# Nanobody design review: a BrnT family toxin

The target is a bacterial toxin of the BrnT family.

Target sequence: MYFEWDEKKNKTNIKKHGISFEEACQIFTDPHLLLIPDPCDSEERWNAIGFVETILFVVYTERNDGTLRIISARKANKEEINGYKNNDFRRN

The binder is a 116-residue nanobody (VHH), starting from: QLQLVESGGGLVQAGGSMRLSCAASGSSIRGVMGWHRQAPGKQRELVAAITVQITYYDDSVKGRFTISRDNTKNTVYLQMNSLKVEDTAVYYCARGDGVTGEYDYWGQGTQVTVSS

Predicted starting complex, target first:
Amino acid sequence: MYFEWDEKKNKTNIKKHGISFEEACQIFTDPHLLLIPDPCDSEERWNAIGFVETILFVVYTERNDGTLRIISARKANKEEINGYKNNDFRRN
Amino acid sequence: QLQLVESGGGLVQAGGSMRLSCAASGSSIRGVMGWHRQAPGKQRELVAAITVQITYYDDSVKGRFTISRDNTKNTVYLQMNSLKVEDTAVYYCARGDGVTGEYDYWGQGTQVTVSS
């Protein structure tokens, strides 16, 4: 699996959110990952909610060859955390 | 409006192989896609799921079934090998928000019948 991003956006994201895109990529191995379509009309974007050391909210696109382009990453808010945790509990 | 159409089902003898296809239109398969099955009188169960990095298999099919996808064809596949009579069911393709999460978009299903 390959990842890509704009390095200037990565630096901005670190300053704004304290999350690097290098760290954000690790959520994609989370077996409890949530993937939700982003309502962006200009391109097909997805919101990934997953766990590394905390629960993250990552906006990305997937290229046809499977490369994931990371657009932004932040800590999940309370409703997103609840949605992530409720997904685990719905099966148990 | 995502539409999912399953194909490839039919009659097969035990020990045989079959490949199911799920063609998507109106939206993409980029997300969580799953194959579910329902035998008569039983609850629908998740058989296999695929995300960008992870595949999941129910223990009953692990090592025999393989889920895959082709983003350029907007199609998800289920390769079924070493089929057993117990695999007889209607197989449904679905898109959801997580492997064990809620699946919101469903196909109409394709019948798989495994004869002894």

The site on the target spans helix residues F28 and T29, strand residues including L35, I36, W46, Y60, E62 and L68, and loop residues including M1, E44, N64 and N87 to R90. Numbering is sequential along each chain and follows no antibody scheme.

All structures and mutation effects here are computed rather than measured. Each candidate makes one binder mutation in the parent sequence, meaning the best design so far, and only predicted improvements are carried forward.

## T100→E

In CDR3, T100 rests against target R91. With glutamate here, predicted binding deteriorates versus the parent sequence. E100 loses that contact and only grazes target N87, suggesting that the longer, charged side chain finds no substitute partner.

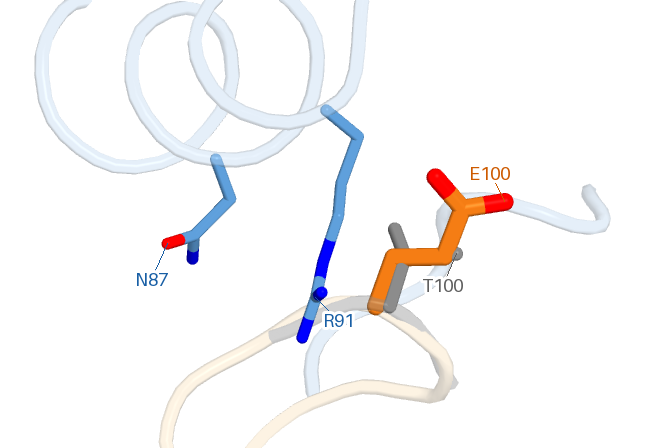
T100→E near target N87 and R91, with the old side chain gray, the new one orange and target residues blue. Throughout, dashed lines are the polar contacts of just the one model drawn; the description keeps to bonds found in a majority of the models.

## Q53→T

Q53 in CDR2 lies against target M1 and F28. Carrying threonine, the nanobody is probably a much weaker binder than the parent sequence. No reliable pose emerges; a short, branched side chain may fail to reach this nonpolar patch.

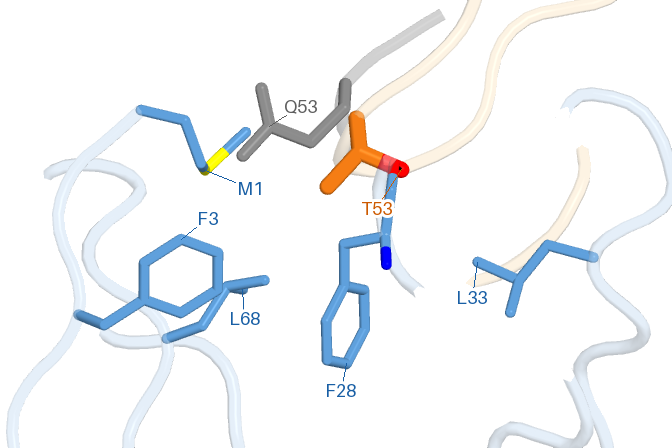
Q53→T with target M1, F3, F28, L33 and L68.

## V52→I

V52 in CDR2 contacts target F28 and L68. Against the parent sequence, the isoleucine candidate is predicted to be far worse. Its placement is uncertain, but the space may be too tight for an extra methyl group.

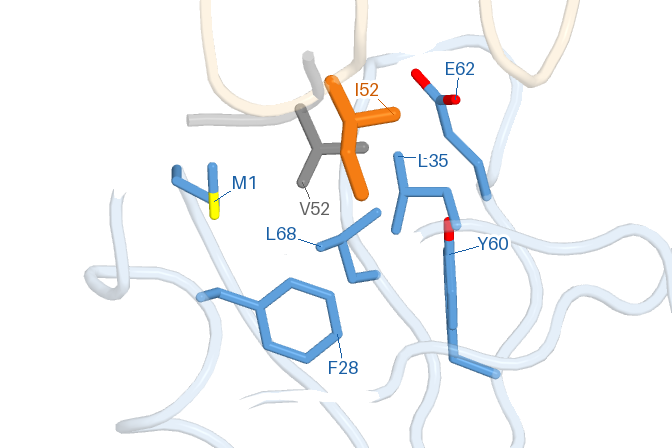
V52→I among target F28, L35, Y60 and L68.

## G98→W

G98 in CDR3 lightly brushes target L33, L34 and N87. Calculations indicate that tryptophan strongly disfavors complex formation. They give no dependable structure, possibly because the indole cannot fit where the loop approaches the target.

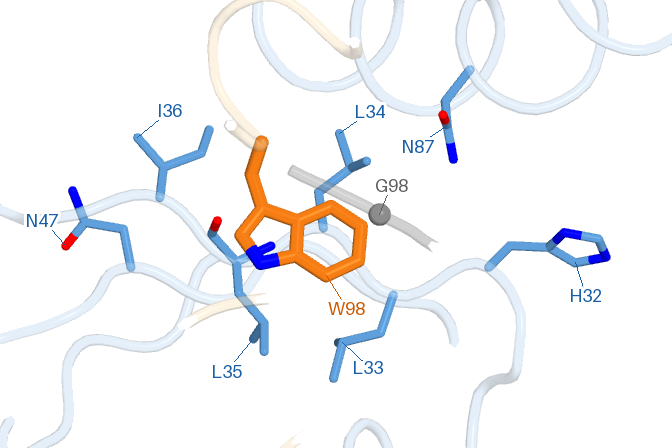
G98→W overlaid on the parent pose, with target L33, L34 and N87.

## T100→V

Valine replaces T100, the CDR3 residue beside target R91. For this candidate, predicted binding is far lower. The complex is not confidently modelled. Valine resembles threonine in shape, so the missing hydroxyl may be what matters.

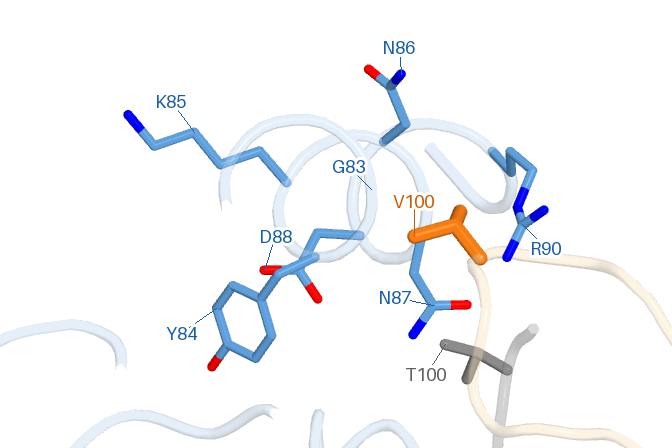
T100→V overlaid on the parent pose, with target N87, D88 and R90.

## G31→D

G31 in CDR1 makes marginal contact with target L35 and W46. With aspartate, modelled binding deteriorates sharply. No convincing pose remains, perhaps because the mutation adds bulk and charge beside two hydrophobic residues.

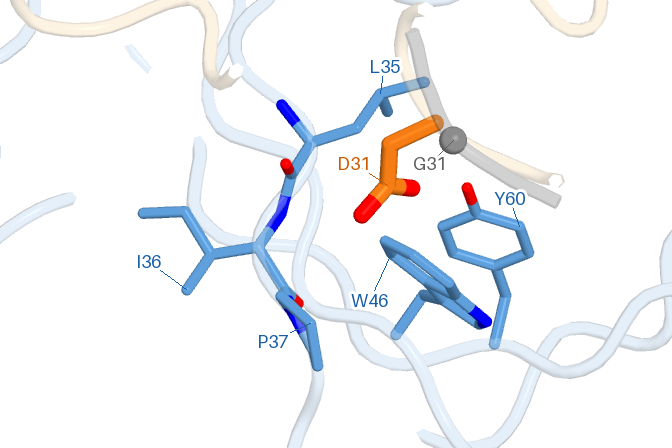
G31→D overlaid on the parent pose, with target L35, P37 and W46.

## R30→H

R30 in CDR1 forms a salt bridge with target E44, leans on W46 and E62, and hydrogen-bonds to N64 and the E62 backbone. Carrying histidine, the nanobody is expected to bind far more weakly. Its position is unresolved; histidine probably lacks the reach and charge to maintain this network.

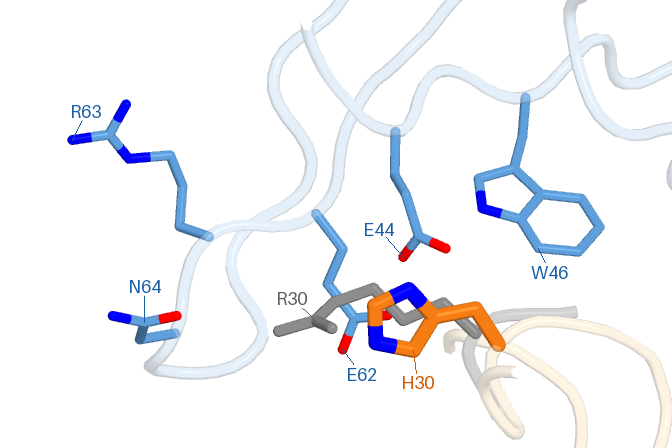
R30→H with target E44, W46, E62 and N64.

## G101→L

G101 in CDR3 hydrogen-bonds through its backbone to target N87. The leucine candidate ranks far below the parent sequence in the predictions. It has no trustworthy pose, and the loop may need glycine's small size or flexibility.

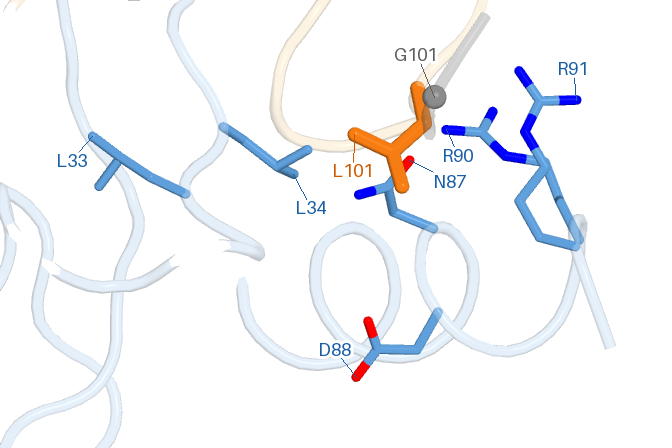
G101→L overlaid on the parent pose, with target N87, D88 and R90.

## D97→Y

D97 in CDR3 makes a backbone-to-backbone hydrogen bond with target L35 and a salt bridge with R90. Calculations indicate that tyrosine favors complex formation, and it joins the parent sequence.

Y97 keeps the backbone bond and packs against target I36, F89 and R90, while binder V52 gains contact with target Y60. The surface buried by the ring plausibly outweighs the lost salt bridge.

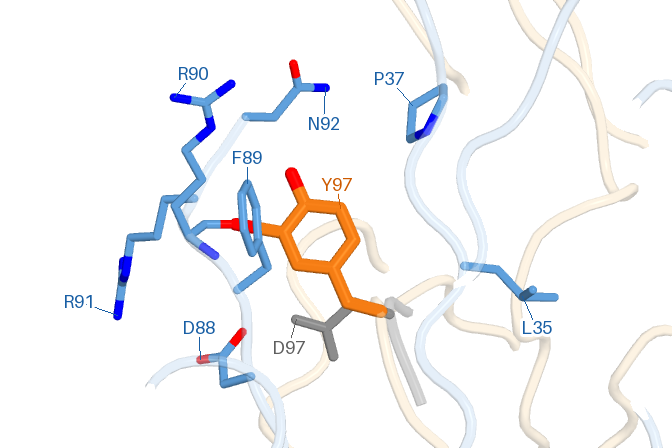
D97→Y with target L35, P37, F89 and R90.

## R30→Q

Glutamine replaces the CDR1 arginine that engages target E44, W46, E62 and N64. For this candidate, computed binding is lower. Q30 hydrogen-bonds to target W46 and still touches W46 and E62, but the E44 salt bridge and N64 bond disappear. As with histidine, the likely shortfall is in length and positive charge.

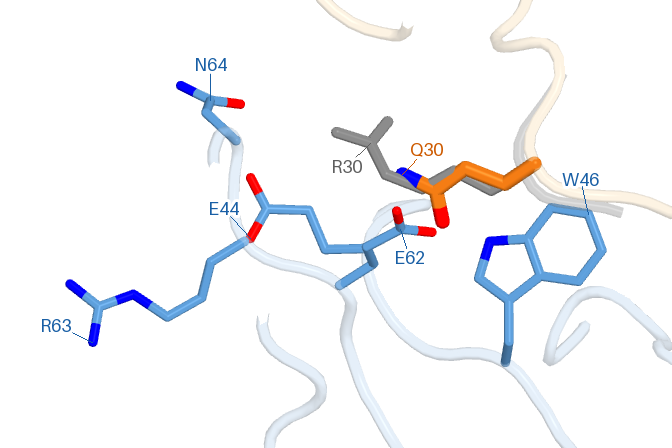
R30→Q with target E44, W46, E62 and N64.

## S28→T

S28 in CDR1 skims target E44 and W46. With threonine, predicted binding deteriorates. T28 gains a backbone hydrogen bond to target E43 and presses on W46, but binder R30 loses its bridge to target E44, and binder Y97 its contact with target R90. The added methyl may shift the binder at the expense of more valuable interactions.

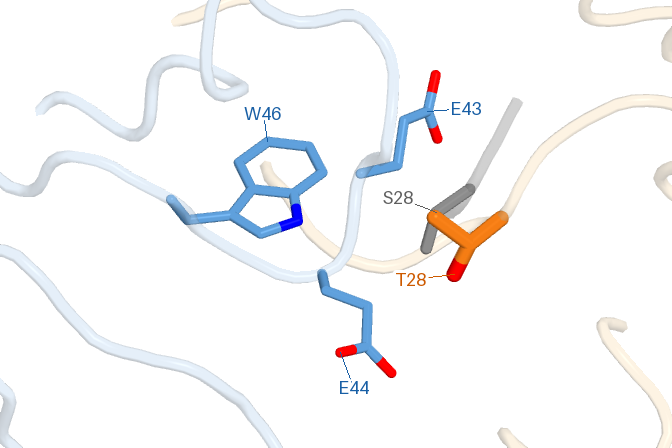
S28→T with target E43, E44 and W46.

## Q53→W

Tryptophan replaces Q53, which meets target M1 and F28 from CDR2. Carrying it, the nanobody is predicted to be a stronger binder, and the parent sequence now includes both Y97 and W53.

W53 lies on target M1 and T29. In CDR3, V99 and G101 gain backbone hydrogen bonds to target N87, and E102 gains one to target D88. A broad ring probably covers the patch around M1 better than glutamine or the smaller threonine.

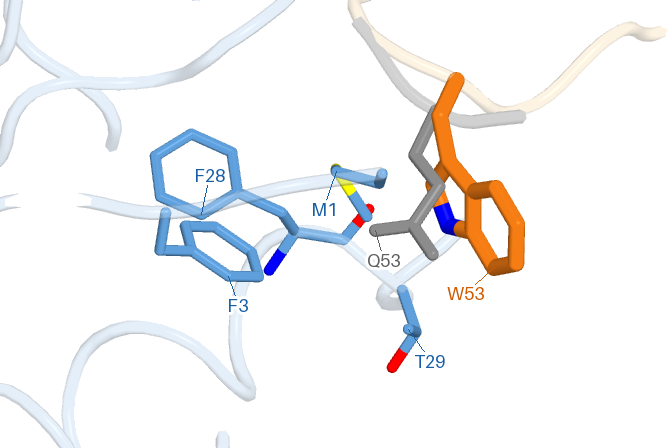
Q53→W with target M1, F3, F28 and T29.

## V52→G

V52 in CDR2 now nestles among target M1, F28, L35, Y60 and L68. Against the parent sequence, glycine is computed to be worse. G52 only grazes target E62, and binder W53 trades target T29 for F28 and L33. Removing the side chain likely leaves a hydrophobic pocket unfilled.

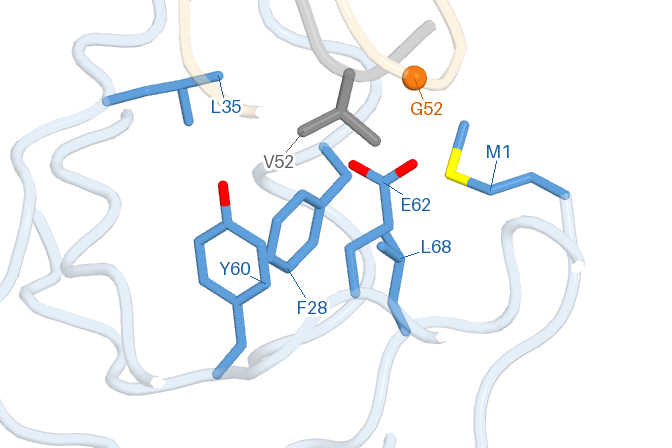
V52→G among target F28, L35, Y60, E62 and L68.

## V52→L

Leucine replaces the same valine, between target F28, Y60, L68 and their neighbors. Calculations indicate that it strongly disfavors complex formation. No reliable pose is found. Together with isoleucine and glycine, this suggests that overfilling the pocket costs more than emptying it.

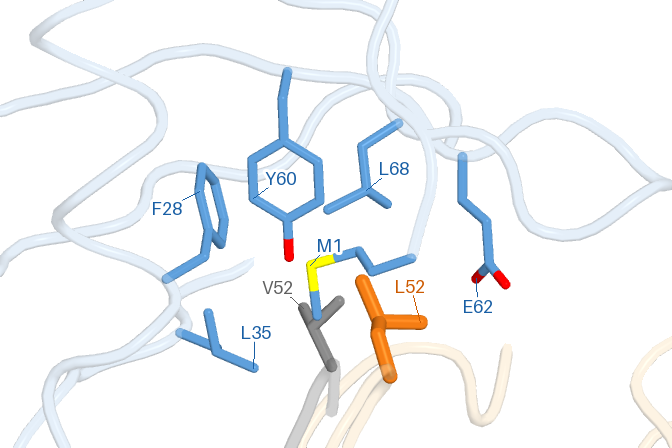
V52→L among target F28, L35, Y60 and L68.

## E102→K

E102 in CDR3 makes backbone hydrogen bonds to target D88 and R91, with its negative charge close to that of D88. For lysine, expected binding is lower. K102 barely reaches target N87, and binder V99 and T100 lose their backbone bonds to that residue. Any relief of repulsion may be outweighed by placing a positive charge near target R90 and R91.

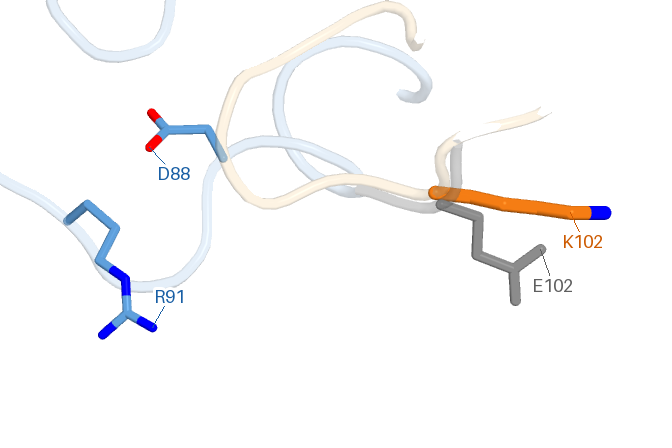
E102→K with target D88 and R91.

## G98→K

Lysine replaces the CDR3 glycine that skirts target L33, L34 and N87. Modelled binding deteriorates versus the parent sequence. K98 contacts target L34 and bonds to the Y84 backbone, but binder V52, Y97 and V99 each lose an interaction. As with tryptophan, a side chain here may displace the loop.

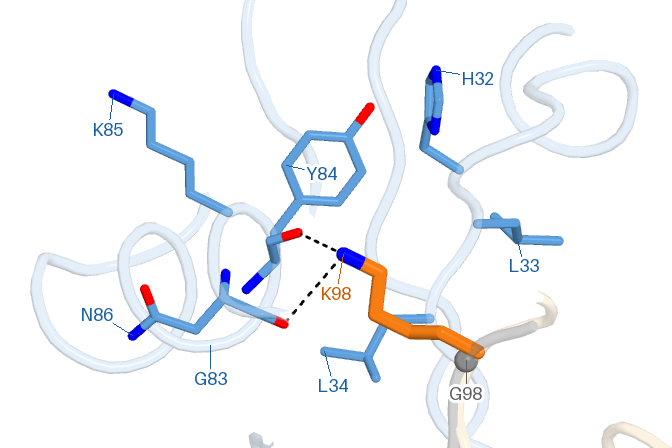
G98→K with target L33, L34 and Y84.

## V32→Y

V32 in CDR1 sits against target L35. Carrying tyrosine, the nanobody is predicted to bind much more weakly. It cannot be placed with confidence, possibly because the ring is too large for the space beside L35.

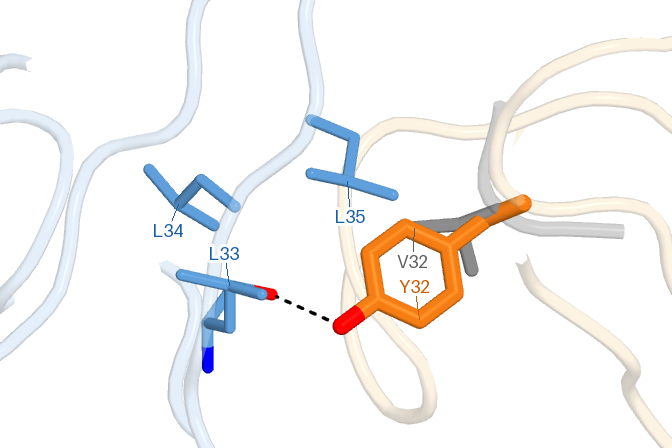
V32→Y with target L33, L34 and L35.

## T51→A

T51 in CDR2 has only slight contact with target L35. Against the parent sequence, alanine is predicted to be better, and it is kept.

A51 settles onto target L35. Binder W53 and I54 gain contacts with target F28 and L33 respectively, and binder N71 bonds to the target R63 backbone. CDR3 gives up two backbone bonds to target N87 and a contact with P37. The smaller side chain may let CDR2 sit closer.

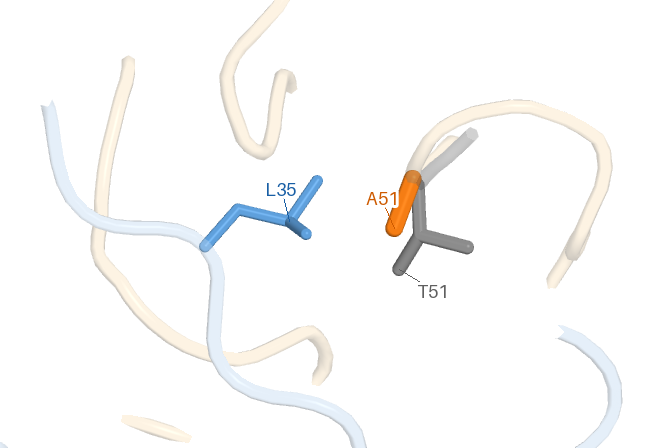
T51→A with target L35.

## G31→L

Leucine replaces G31, which lightly touches target L35 and W46 from CDR1. For this candidate, computed binding is far lower, and no dependable pose results. Since aspartate fares similarly, limited room or backbone geometry is a likelier cause than charge alone.

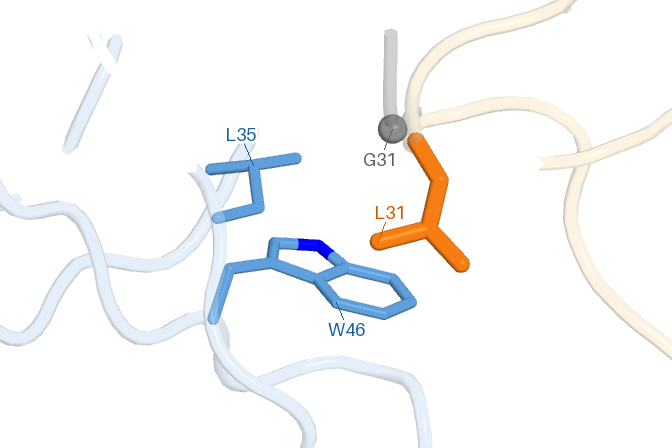
G31→L with target L35 and W46.

## What the target wants from a binder

The best design combines D97→Y, Q53→W and T51→A, and its predicted binding is far better than that of the starting design.

Final sequence: QLQLVESGGGLVQAGGSMRLSCAASGSSIRGVMGWHRQAPGKQRELVAAIAVWITYYDDSVKGRFTISRDNTKNTVYLQMNSLKVEDTAVYYCARGYGVTGEYDYWGQGTQVTVSS

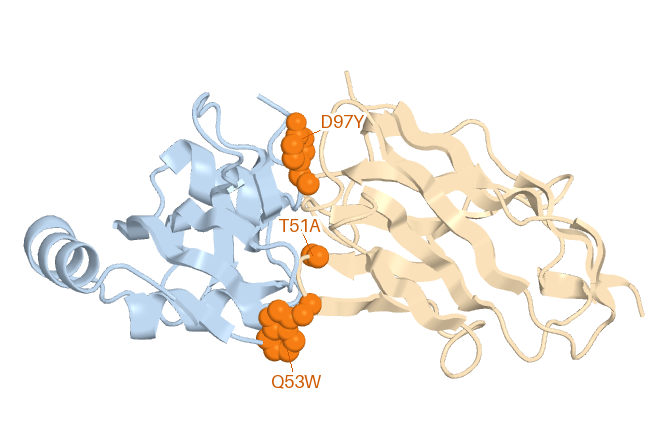
The final complex, with the target pale blue, the binder pale orange and side chains that differ from the start as orange spheres.

The predictions favor a closely fitted hydrophobic center. In CDR2, that means a small A51 against target L35, a valine at 52 among target F28, Y60 and L68, and a large aromatic W53 over target M1, F28 and T29. Binder V32 and I54 extend this surface. In CDR3, an aromatic Y97 covers target I36, F89 and R90 while its backbone pairs with L35.

Around that center, they favor complementary charges. Binder R30 reaches target E44 and bonds to E62 and N64, framework R69 pairs with target E62, and binder E102 and D104 pair with target R90. Binder T100 supplies a hydrogen bond to target N87. The roles of I54, R69 and D104 rest on modelled contacts alone, since no candidate varies them.

The predictions argue against adding bulk at binder G31, G98, G101, V32 or V52, and against shortening residues 30, 52 or 53. They also disfavor threonine at 28, valine or glutamate at 100, and lysine at 102. A new local contact appears worthwhile only when it outweighs what the rest of the interface gives up.